# Varying a minibinder against phosphoglycolate phosphatase

Our target is phosphoglycolate phosphatase from an unclassified Marinobacterium.

Here is the target sequence: MRSALFDLDGTLLDTAPDFYRVICQQAQNHGFAEPDFQLIRDNASNGGKPMLKAAFPEQFIANETALHNEFLSLYRSNPVESGGLFPGFNEALSWLEEQQIPWGIVTNKPRDLTDIVLEQLQLTDRCSVCICPEDVSQSKPDPEGIIKALKTIDATAEHSLYFGDHIRDIVAGKAAGTPTVACTFGYLAQGEDYREWQATHALHQSENLLSFLSEQFI

And here is the starting binder: SVRSVMAEVRRAVEEAGEMTDAQYYRLLRLAAASDDIDDIRAVFRLIDYLADNVPPAPDADWADGFRF

Structure prediction before any mutation:
């Protein structure tokens, strides 16, 4: 292997704690019942509206636009407070950099939110490439973003790993011709069987990322 | 076959005028299970075509993924 490309939310970045923090603030502001964390985590891969619909099903139907705009405003103001990199990622990314192995991000997260998050985590200048939906005609599961990332870092698909926590990531990587890694520590939906995705590898604990990379890149 | 499942889903979605989460994920699973890159890419082109031409069914979440 000669490069590593990652999904952001639920793979590199543990975003569910911050989504939960924001949604709990909304519940407190409106006098709603506070949702369970696992409910928000189970919907994190589905986006902001699906999380709010799960948390506040009747109230979201009645006030969809207001609740969604409030969520975005609160999240954007401090997106990395309760979460951060998944455990083991800081060491693993440092190891890739020490080995002069380029790493990058291919995400369906909007450019503006992605840029804020990367700046707050001090990853902006460390990331060799960051592809957001605005950079492509078609987002994941379409392989376009992964293909564009590979071209940008002058890497070949067969020598690059793509890491993700959702079936759309594995499908996108396969279509791009990359070996794929199912990150099962991420935001799998209730009852989702990652084995049906037919990824090349599975990574079940983010803490094992460094040892996994050292096996694949040496 | 991959093409026959694609045709079945396309017909059902176009007749209903909407796409459900079950239909969307059926197409993703079809692509994931395939070892043929041309078939995988054909499934993507179908997903993109349907997403551009029909709304999500009521309560479907497939269109909202990663949009804040």
């Amino acid at each position: 292997m000669r490069s590593a490309l990652f999904d952001l939310d639920g793979t590199l970045l543990d975003t569910a704690p911050d989504f939960y923090r924001v949604i709990c603030q909304q519940a407190q502001n409106h006098g709603f019942a506070e949702p369970d964390f696992q409910l928000i985590r189970d919907n994190a891969s589905n986006g902001g509206k699906p999380m709010l619909k799960a948390a506040f099903p009747e109230q979201f139907i009645a006030n969809e636009t207001a609740l969604h705009n409030e969520f975005l405003s609160l999240y954007r103001s401090n997106p990395v407070e309760s979460g951060g990199l998944f455990p083991g990622f800081n060491e693993a990314l440092s190891w890739l950099e020490e080995q002069q192995i380029p790493w990058g991000i291919v995400t369906n997260k909007p450019r503006d939110l992605t840029d804020i998050v990367l700046e707050q985590l001090q990853l902006t200048d460390r990331c060799s490439v960051c592809i957001c939906p605005e950079d492509v005609s078609q987002s994941k599961p379409d392989p376009e973003g992964i293909i564009k990332a590979l071209k940008t870092i002058d890497a070949t698909a067969e020598h690059s790993l793509y890491f993700g926590d959702h079936i759309r990531d594995i499908v996108a990587g396969k279509a791009a011709g990359t070996p794929t890694v199912a990150c099962t520590f991420g935001y799998l939906a209730q009852g989702e069987d990652y084995r049906e995705w037919q990824a090349t590898h599975a990574l079940h604990q983010s803490e094992n990322l460094l040892s996994f990379l050292s096996e694949q890149f040496i | 076959s991959v093409r026959s499942v694609m045709a079945e889903v396309r017909r059902a979605v176009e007749e209903a005028g909407e796409m459900t989460d079950a239909q969307y994920y059926r197409l993703l699973r079809l692509a994931a299970a395939s070892d043929d890159i041309d078939d995988i890419r054909a499934v993507f082109r179908l997903i993109d075509y349907l997403a551009d031409n029909v709304p999500p069914a009521p309560d479907a979440d497939w269109a909202d993924g990663f949009r804040f």

Every structure and outcome we discuss comes from computation, and none is measured at the bench.

## 1. p.Ala60Tyr

It is p.Ala60Tyr that we evaluate first, and the result is predicted to bind more loosely than the starting design, our incumbent. Position 60 lies in the binder's tail loop, where neither alanine nor tyrosine keeps steady contact with the target.

The differences appear further along. Binder Phe66 gains contact with target Asp9, but binder Asp61 loses its salt bridge to target Lys53, and binder Asp64 leaves target Lys49 and Pro50. Perhaps the bulky ring disturbs how the tail lies. We keep alanine.

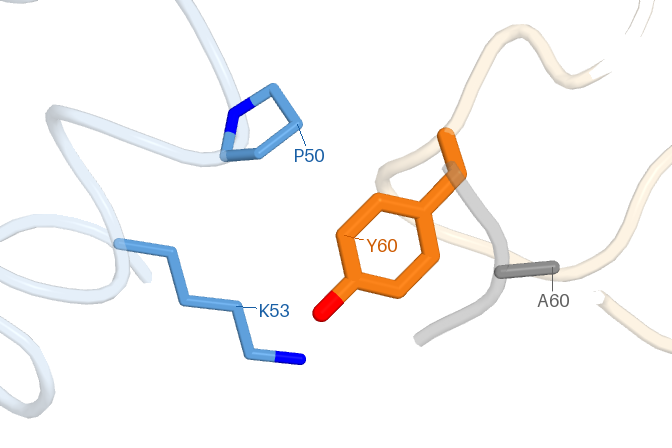
Here is p.Ala60Tyr near target Pro50 and Lys53, with the old binder overlaid on the new pose, the old side chain gray, the new one orange and target residues blue. Dashes in these pictures mark polar contacts in a single prediction; some don't hold up in repeat predictions, and the text doesn't count them.

## 2. p.Ile40Trp

Consider p.Ile40Trp, which tends to worsen predicted binding relative to the incumbent. In the binder's third helix, either side chain rests against target Lys174 and Ala175, so the larger ring finds no new partner.

Meanwhile, binder Ala31 loses target Val171, binder Ser34 loses its backbone hydrogen bond to target Lys174, and binder Phe68 loses target Phe71. Tryptophan may be too large to let the helices settle. Isoleucine stays.

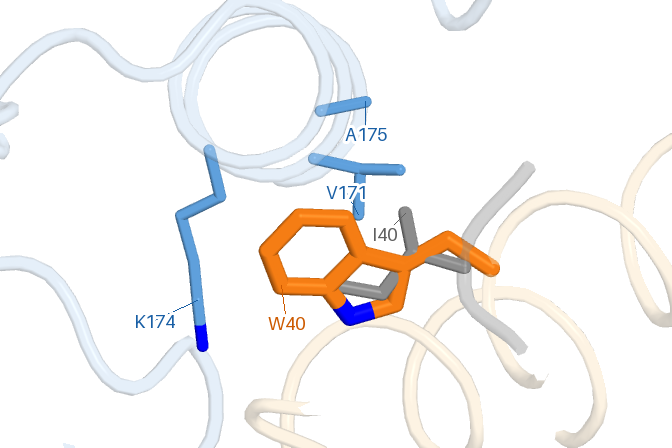
We see p.Ile40Trp beside target Val171, Lys174 and Ala175.

## 3. p.Phe66Gly

Set p.Phe66Gly against the incumbent, and the prediction comes back better. In the binder's tail, phenylalanine leans on target Arg168. Glycine gives that up and makes a backbone-to-backbone hydrogen bond with target Asn46. Next door, the backbone of binder Gly65 gains a hydrogen bond to target Asn108, although binder Asp64 loses target Lys49.

Why might removing a side chain help? Glycine allows backbone angles that other residues resist, plausibly letting the tail fit these polar partners. We carry this change forward.

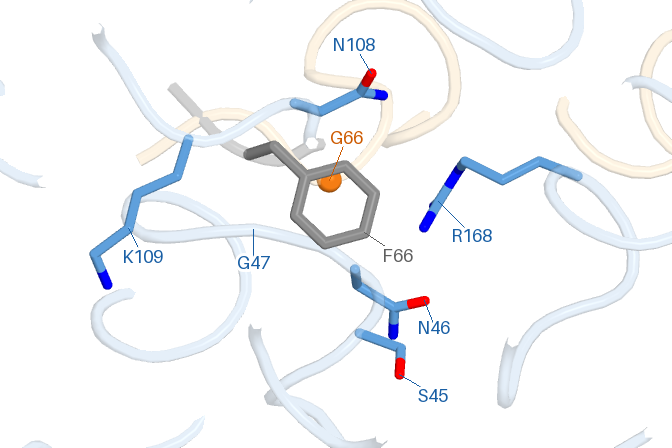
Around p.Phe66Gly are target Asn46, Asn108 and Arg168.

## 4. p.Phe68Leu

Binding-wise, the p.Phe68Leu variant is predicted to be essentially unchanged from the incumbent. At the binder's tip, phenylalanine touches target Phe19, Lys109, Pro110 and Leu113. Leucine trades target Lys109 and Pro110 for Phe71 and Tyr75, and retains the backbone hydrogen bond to target His68.

Elsewhere, the binder's second helix gains contacts while its Phe44 loses some. This largely hydrophobic pocket apparently has no need for an aromatic ring. The incumbent stands, still with phenylalanine.

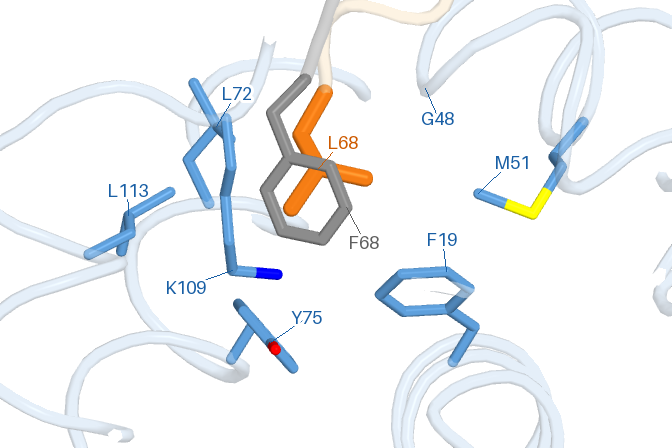
This view places p.Phe68Leu among target Phe19, Tyr75, Lys109 and Leu113.

## 5. p.Tyr24Phe and p.Ala31Pro

The consequence of p.Tyr24Phe with p.Ala31Pro is predicted binding far weaker than the incumbent's. Both sit in the binder's second helix. Position 24 only grazes target Pro141, with or without its hydroxyl. Proline keeps alanine's contact with target Val171 and adds a backbone hydrogen bond to target Lys174.

New salt bridges appear nearby, but binder Leu28 loses target Ile167, and binder Arg41 loses its hydrogen bond to target Ala175. Proline lacks the amide hydrogen that a helix relies on, so distortion is a reasonable suspicion, though we cannot separate the two changes. We keep neither.

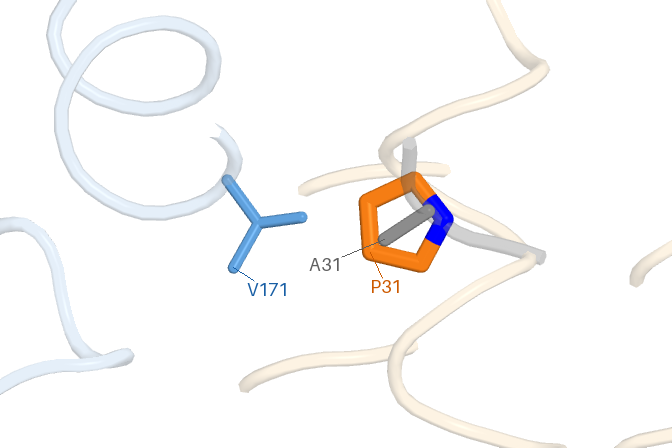
Here p.Ala31Pro appears beside target Val171.

## 6. p.Asp48Asn and p.Phe68Leu

It is p.Asp48Asn with p.Phe68Leu that we evaluate now, and this design is predicted to bind more tightly than the incumbent. Binder Asp48, in the third helix, touches target Gln138 but puts a negative charge close to target Asp142. Neutral asparagine only brushes those residues here. At the binder's tip, leucine again gains target Phe71 and Tyr75 and loses Pro110.

Remember that leucine alone makes little difference on this same background. That points to the asparagine, probably through relief of charge repulsion, although the two might cooperate. Both enter the incumbent.

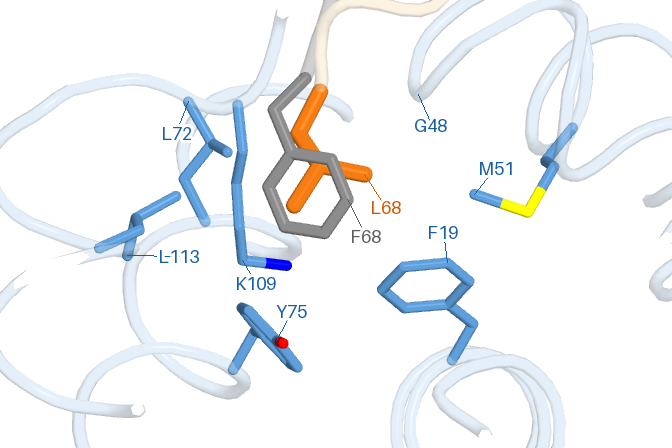
We see p.Phe68Leu with target Phe19, Tyr75, Lys109 and Leu113.

## 7. p.Leu68Val

Consider p.Leu68Val, which tends to leave predicted binding at the incumbent's level. The shorter side chain still reaches target Phe19 but lets go of target Phe71, Tyr75, Lys109 and Leu113. Its backbone hydrogen bond to target His68 survives.

Since phenylalanine, leucine and valine are all tolerated, filling this pocket completely seems to matter little. We stay with leucine.

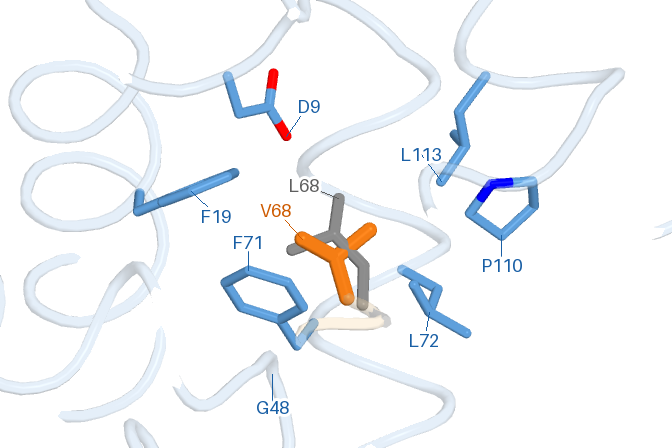
Around p.Leu68Val are target Phe19, Phe71 and Leu113.

## 8. p.Ile37Tyr

Set p.Ile37Tyr against the incumbent, and the prediction comes back about equal. Early in the binder's third helix, isoleucine lies against target Ala175. Tyrosine does too, and extends to target Gly177. There seems to be room for a ring here, but little reward for the extra contact. We retain isoleucine.

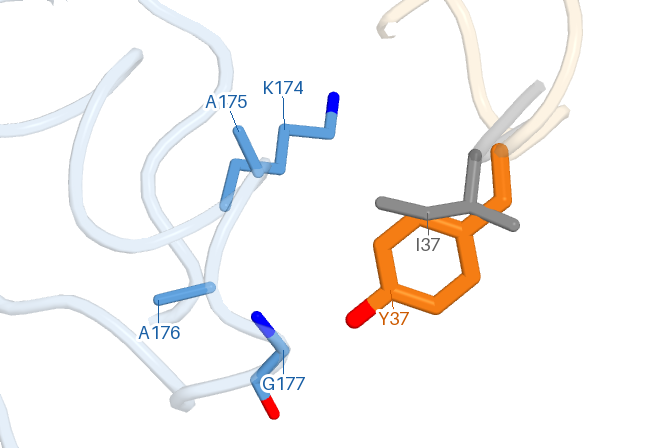
This view places p.Ile37Tyr beside target Ala175 and Gly177.

## 9. p.Gly66Leu and p.Arg67Thr

Binding-wise, the variant with p.Gly66Leu and p.Arg67Thr is predicted to be impaired relative to the incumbent. Before these changes, binder Gly66 and Arg67 hydrogen-bond backbone to backbone with target Asn46 and Gly48, respectively, and the arginine also bonds to target Ser139.

Afterward, leucine's backbone bonds to target Ser139 instead, while threonine merely skims target Gly47, Asn108 and Pro110. Binder Gly65 exchanges a bond to target Arg168 for one to target Asn46. The tail seems to settle less favorably, but we cannot assign that to either change alone. Both are set aside.

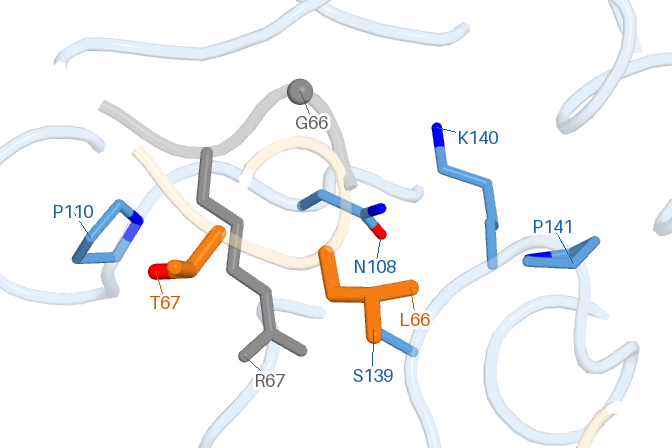
With the old binder overlaid on the new pose, p.Gly66Leu and p.Arg67Thr appear near target Asn108, Pro110 and Ser139.

## 10. p.Gly65Ala

The consequence of p.Gly65Ala is predicted binding preserved at about the incumbent's level. This binder glycine hydrogen-bonds through its backbone to target Asn108 and Arg168, and alanine keeps only the former. The tail apparently accommodates a methyl group here without benefiting from it. Glycine remains.

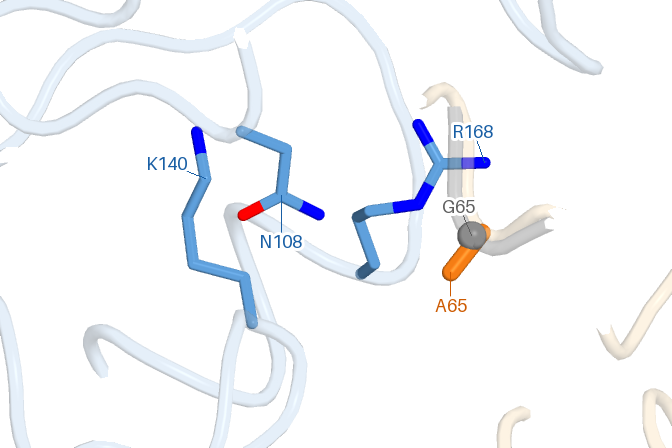
Here is p.Gly65Ala with target Asn108, Lys140 and Arg168.

## 11. p.Ala32Ile

It is p.Ala32Ile that we examine here, and the result is predicted to bind far more loosely than the incumbent. Alanine, in the binder's second helix, nestles against target Trp197 and makes a backbone hydrogen bond to target Lys174. Isoleucine preserves these and adds target Ile170 and Val171.

So the contacts alone do not explain the loss. One possibility is that a branched side chain crowds a spot where the helix approaches closely. We keep alanine.

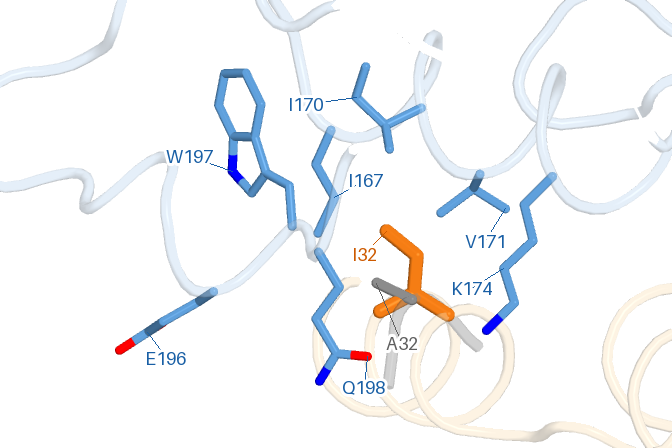
Around p.Ala32Ile are target Ile170, Val171, Lys174 and Trp197.

## 12. p.Gly66Leu and p.Arg67Lys

Consider p.Gly66Leu with p.Arg67Lys, a pairing that tends to worsen predicted binding against the incumbent. These tail positions lose their hydrogen bonds to target Asn46, Gly48 and Ser139, leaving only glancing contacts. Binder Phe44 also loses target Pro141, and binder Leu68 loses target Phe71.

Notice that keeping a positive charge at position 67 is not enough. Leucine is common to this design and design 9, which suggests a need for glycine, but both also remove the arginine. The incumbent holds.

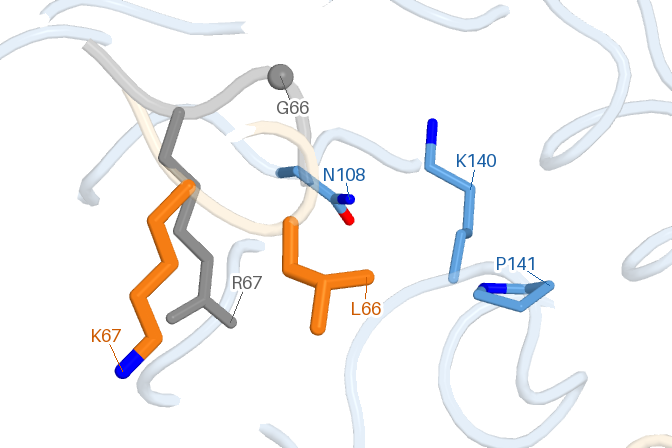
We see p.Gly66Leu and p.Arg67Lys near target Asn108, Lys140 and Pro141, with the old binder superimposed on the new pose.

## 13. p.Phe44Val

Set p.Phe44Val against the incumbent, and the prediction comes back far better. From the binder's third helix, phenylalanine spreads over target Pro141, Pro143, Val171 and Ala175, whereas valine touches just target Asp142.

Now look at the rest of the binder. Its Tyr25 gains a hydrogen bond to target His166, and its Arg41 settles against target Ala175, although its Ser34 loses a backbone bond to target Lys174. The ring may prop the helices away from the surface, with valine allowing a better fit. This becomes the incumbent.

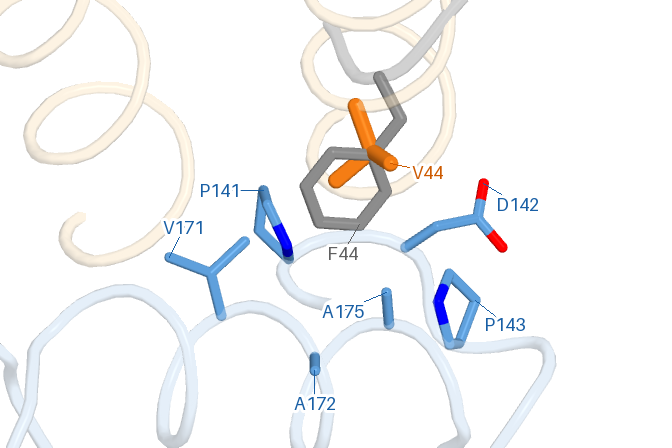
This view places p.Phe44Val among target Pro141, Asp142, Pro143, Val171 and Ala175.

## 14. p.Ala32Ile and p.Arg41Ile

Binding-wise, the variant with p.Ala32Ile and p.Arg41Ile is predicted to be impaired compared with the incumbent. Binder Ile32 adds target Ile170, Val171 and Gln198 to alanine's contacts. In the third helix, replacing binder Arg41 removes a hydrogen bond to the backbone of target Ala175, which isoleucine scarcely reaches.

Design 11 makes crowding at position 32 plausible, but the arginine's contribution remains unresolved. We adopt neither change.

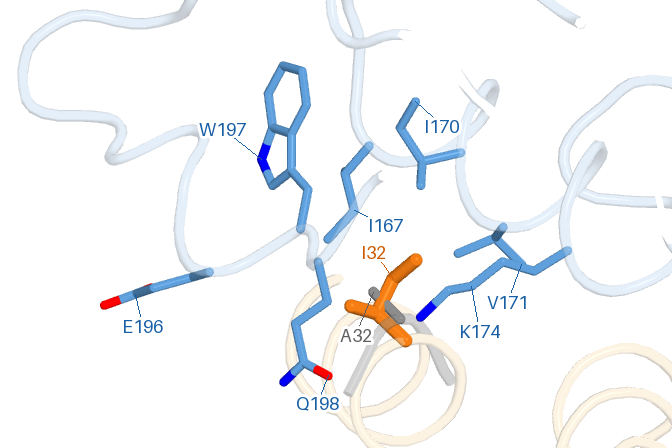
Here is p.Ala32Ile among target Ile167, Ile170, Val171, Trp197 and Gln198.

## 15. p.Ala33Met

The consequence of p.Ala33Met is predicted binding much like the incumbent's. At the end of the binder's second helix, alanine hardly reaches target Gln198, while methionine lies against it. Contact with a polar loop residue probably offers little hydrophobic burial. Alanine stays.

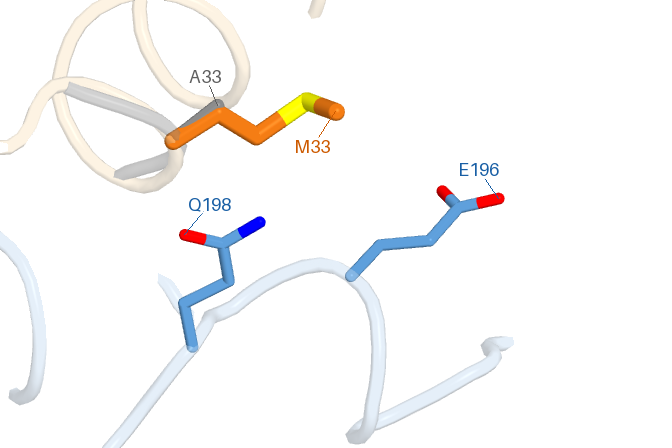
We see p.Ala33Met beside target Glu196 and Gln198.

## What the predictions favor

Our best overall is design 13, carrying p.Phe44Val, p.Asp48Asn, p.Phe66Gly and p.Phe68Leu, with predicted binding far better than the start's.

Here is its sequence: SVRSVMAEVRRAVEEAGEMTDAQYYRLLRLAAASDDIDDIRAVVRLINYLADNVPPAPDADWADGGRL

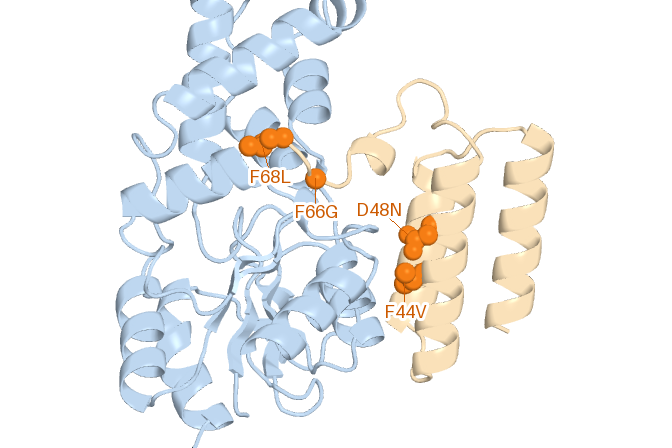
The whole complex shows the target in pale blue and the binder in pale orange, with side chains that differ from the start as orange spheres.

So what does this target want? In the predictions, binder Tyr25, Leu28, Ala31 and Ala32 cover the hydrophobic patch around target Ile167 and Val171, while binder Ile37, Ile40 and Arg41 meet target Ala175. The favored binder residues are modest in size: alanine at 32, isoleucine at 40 and valine at 44. Neutral asparagine appears preferable at binder position 48, facing target Asp142.

In the binder's tail, the predictions favor glycine at 66, backbone hydrogen bonds from positions 65 through 68, and Asp61 paired with target Lys53. Binder position 68 accepts hydrophobic side chains of several sizes.

They argue against added bulk at binder positions 32, 40, 44, 60 and 66, and probably against proline within the second helix or a negative charge at 48. On this surface, they repeatedly prefer the smaller side chain, even where a larger one touches more of the target.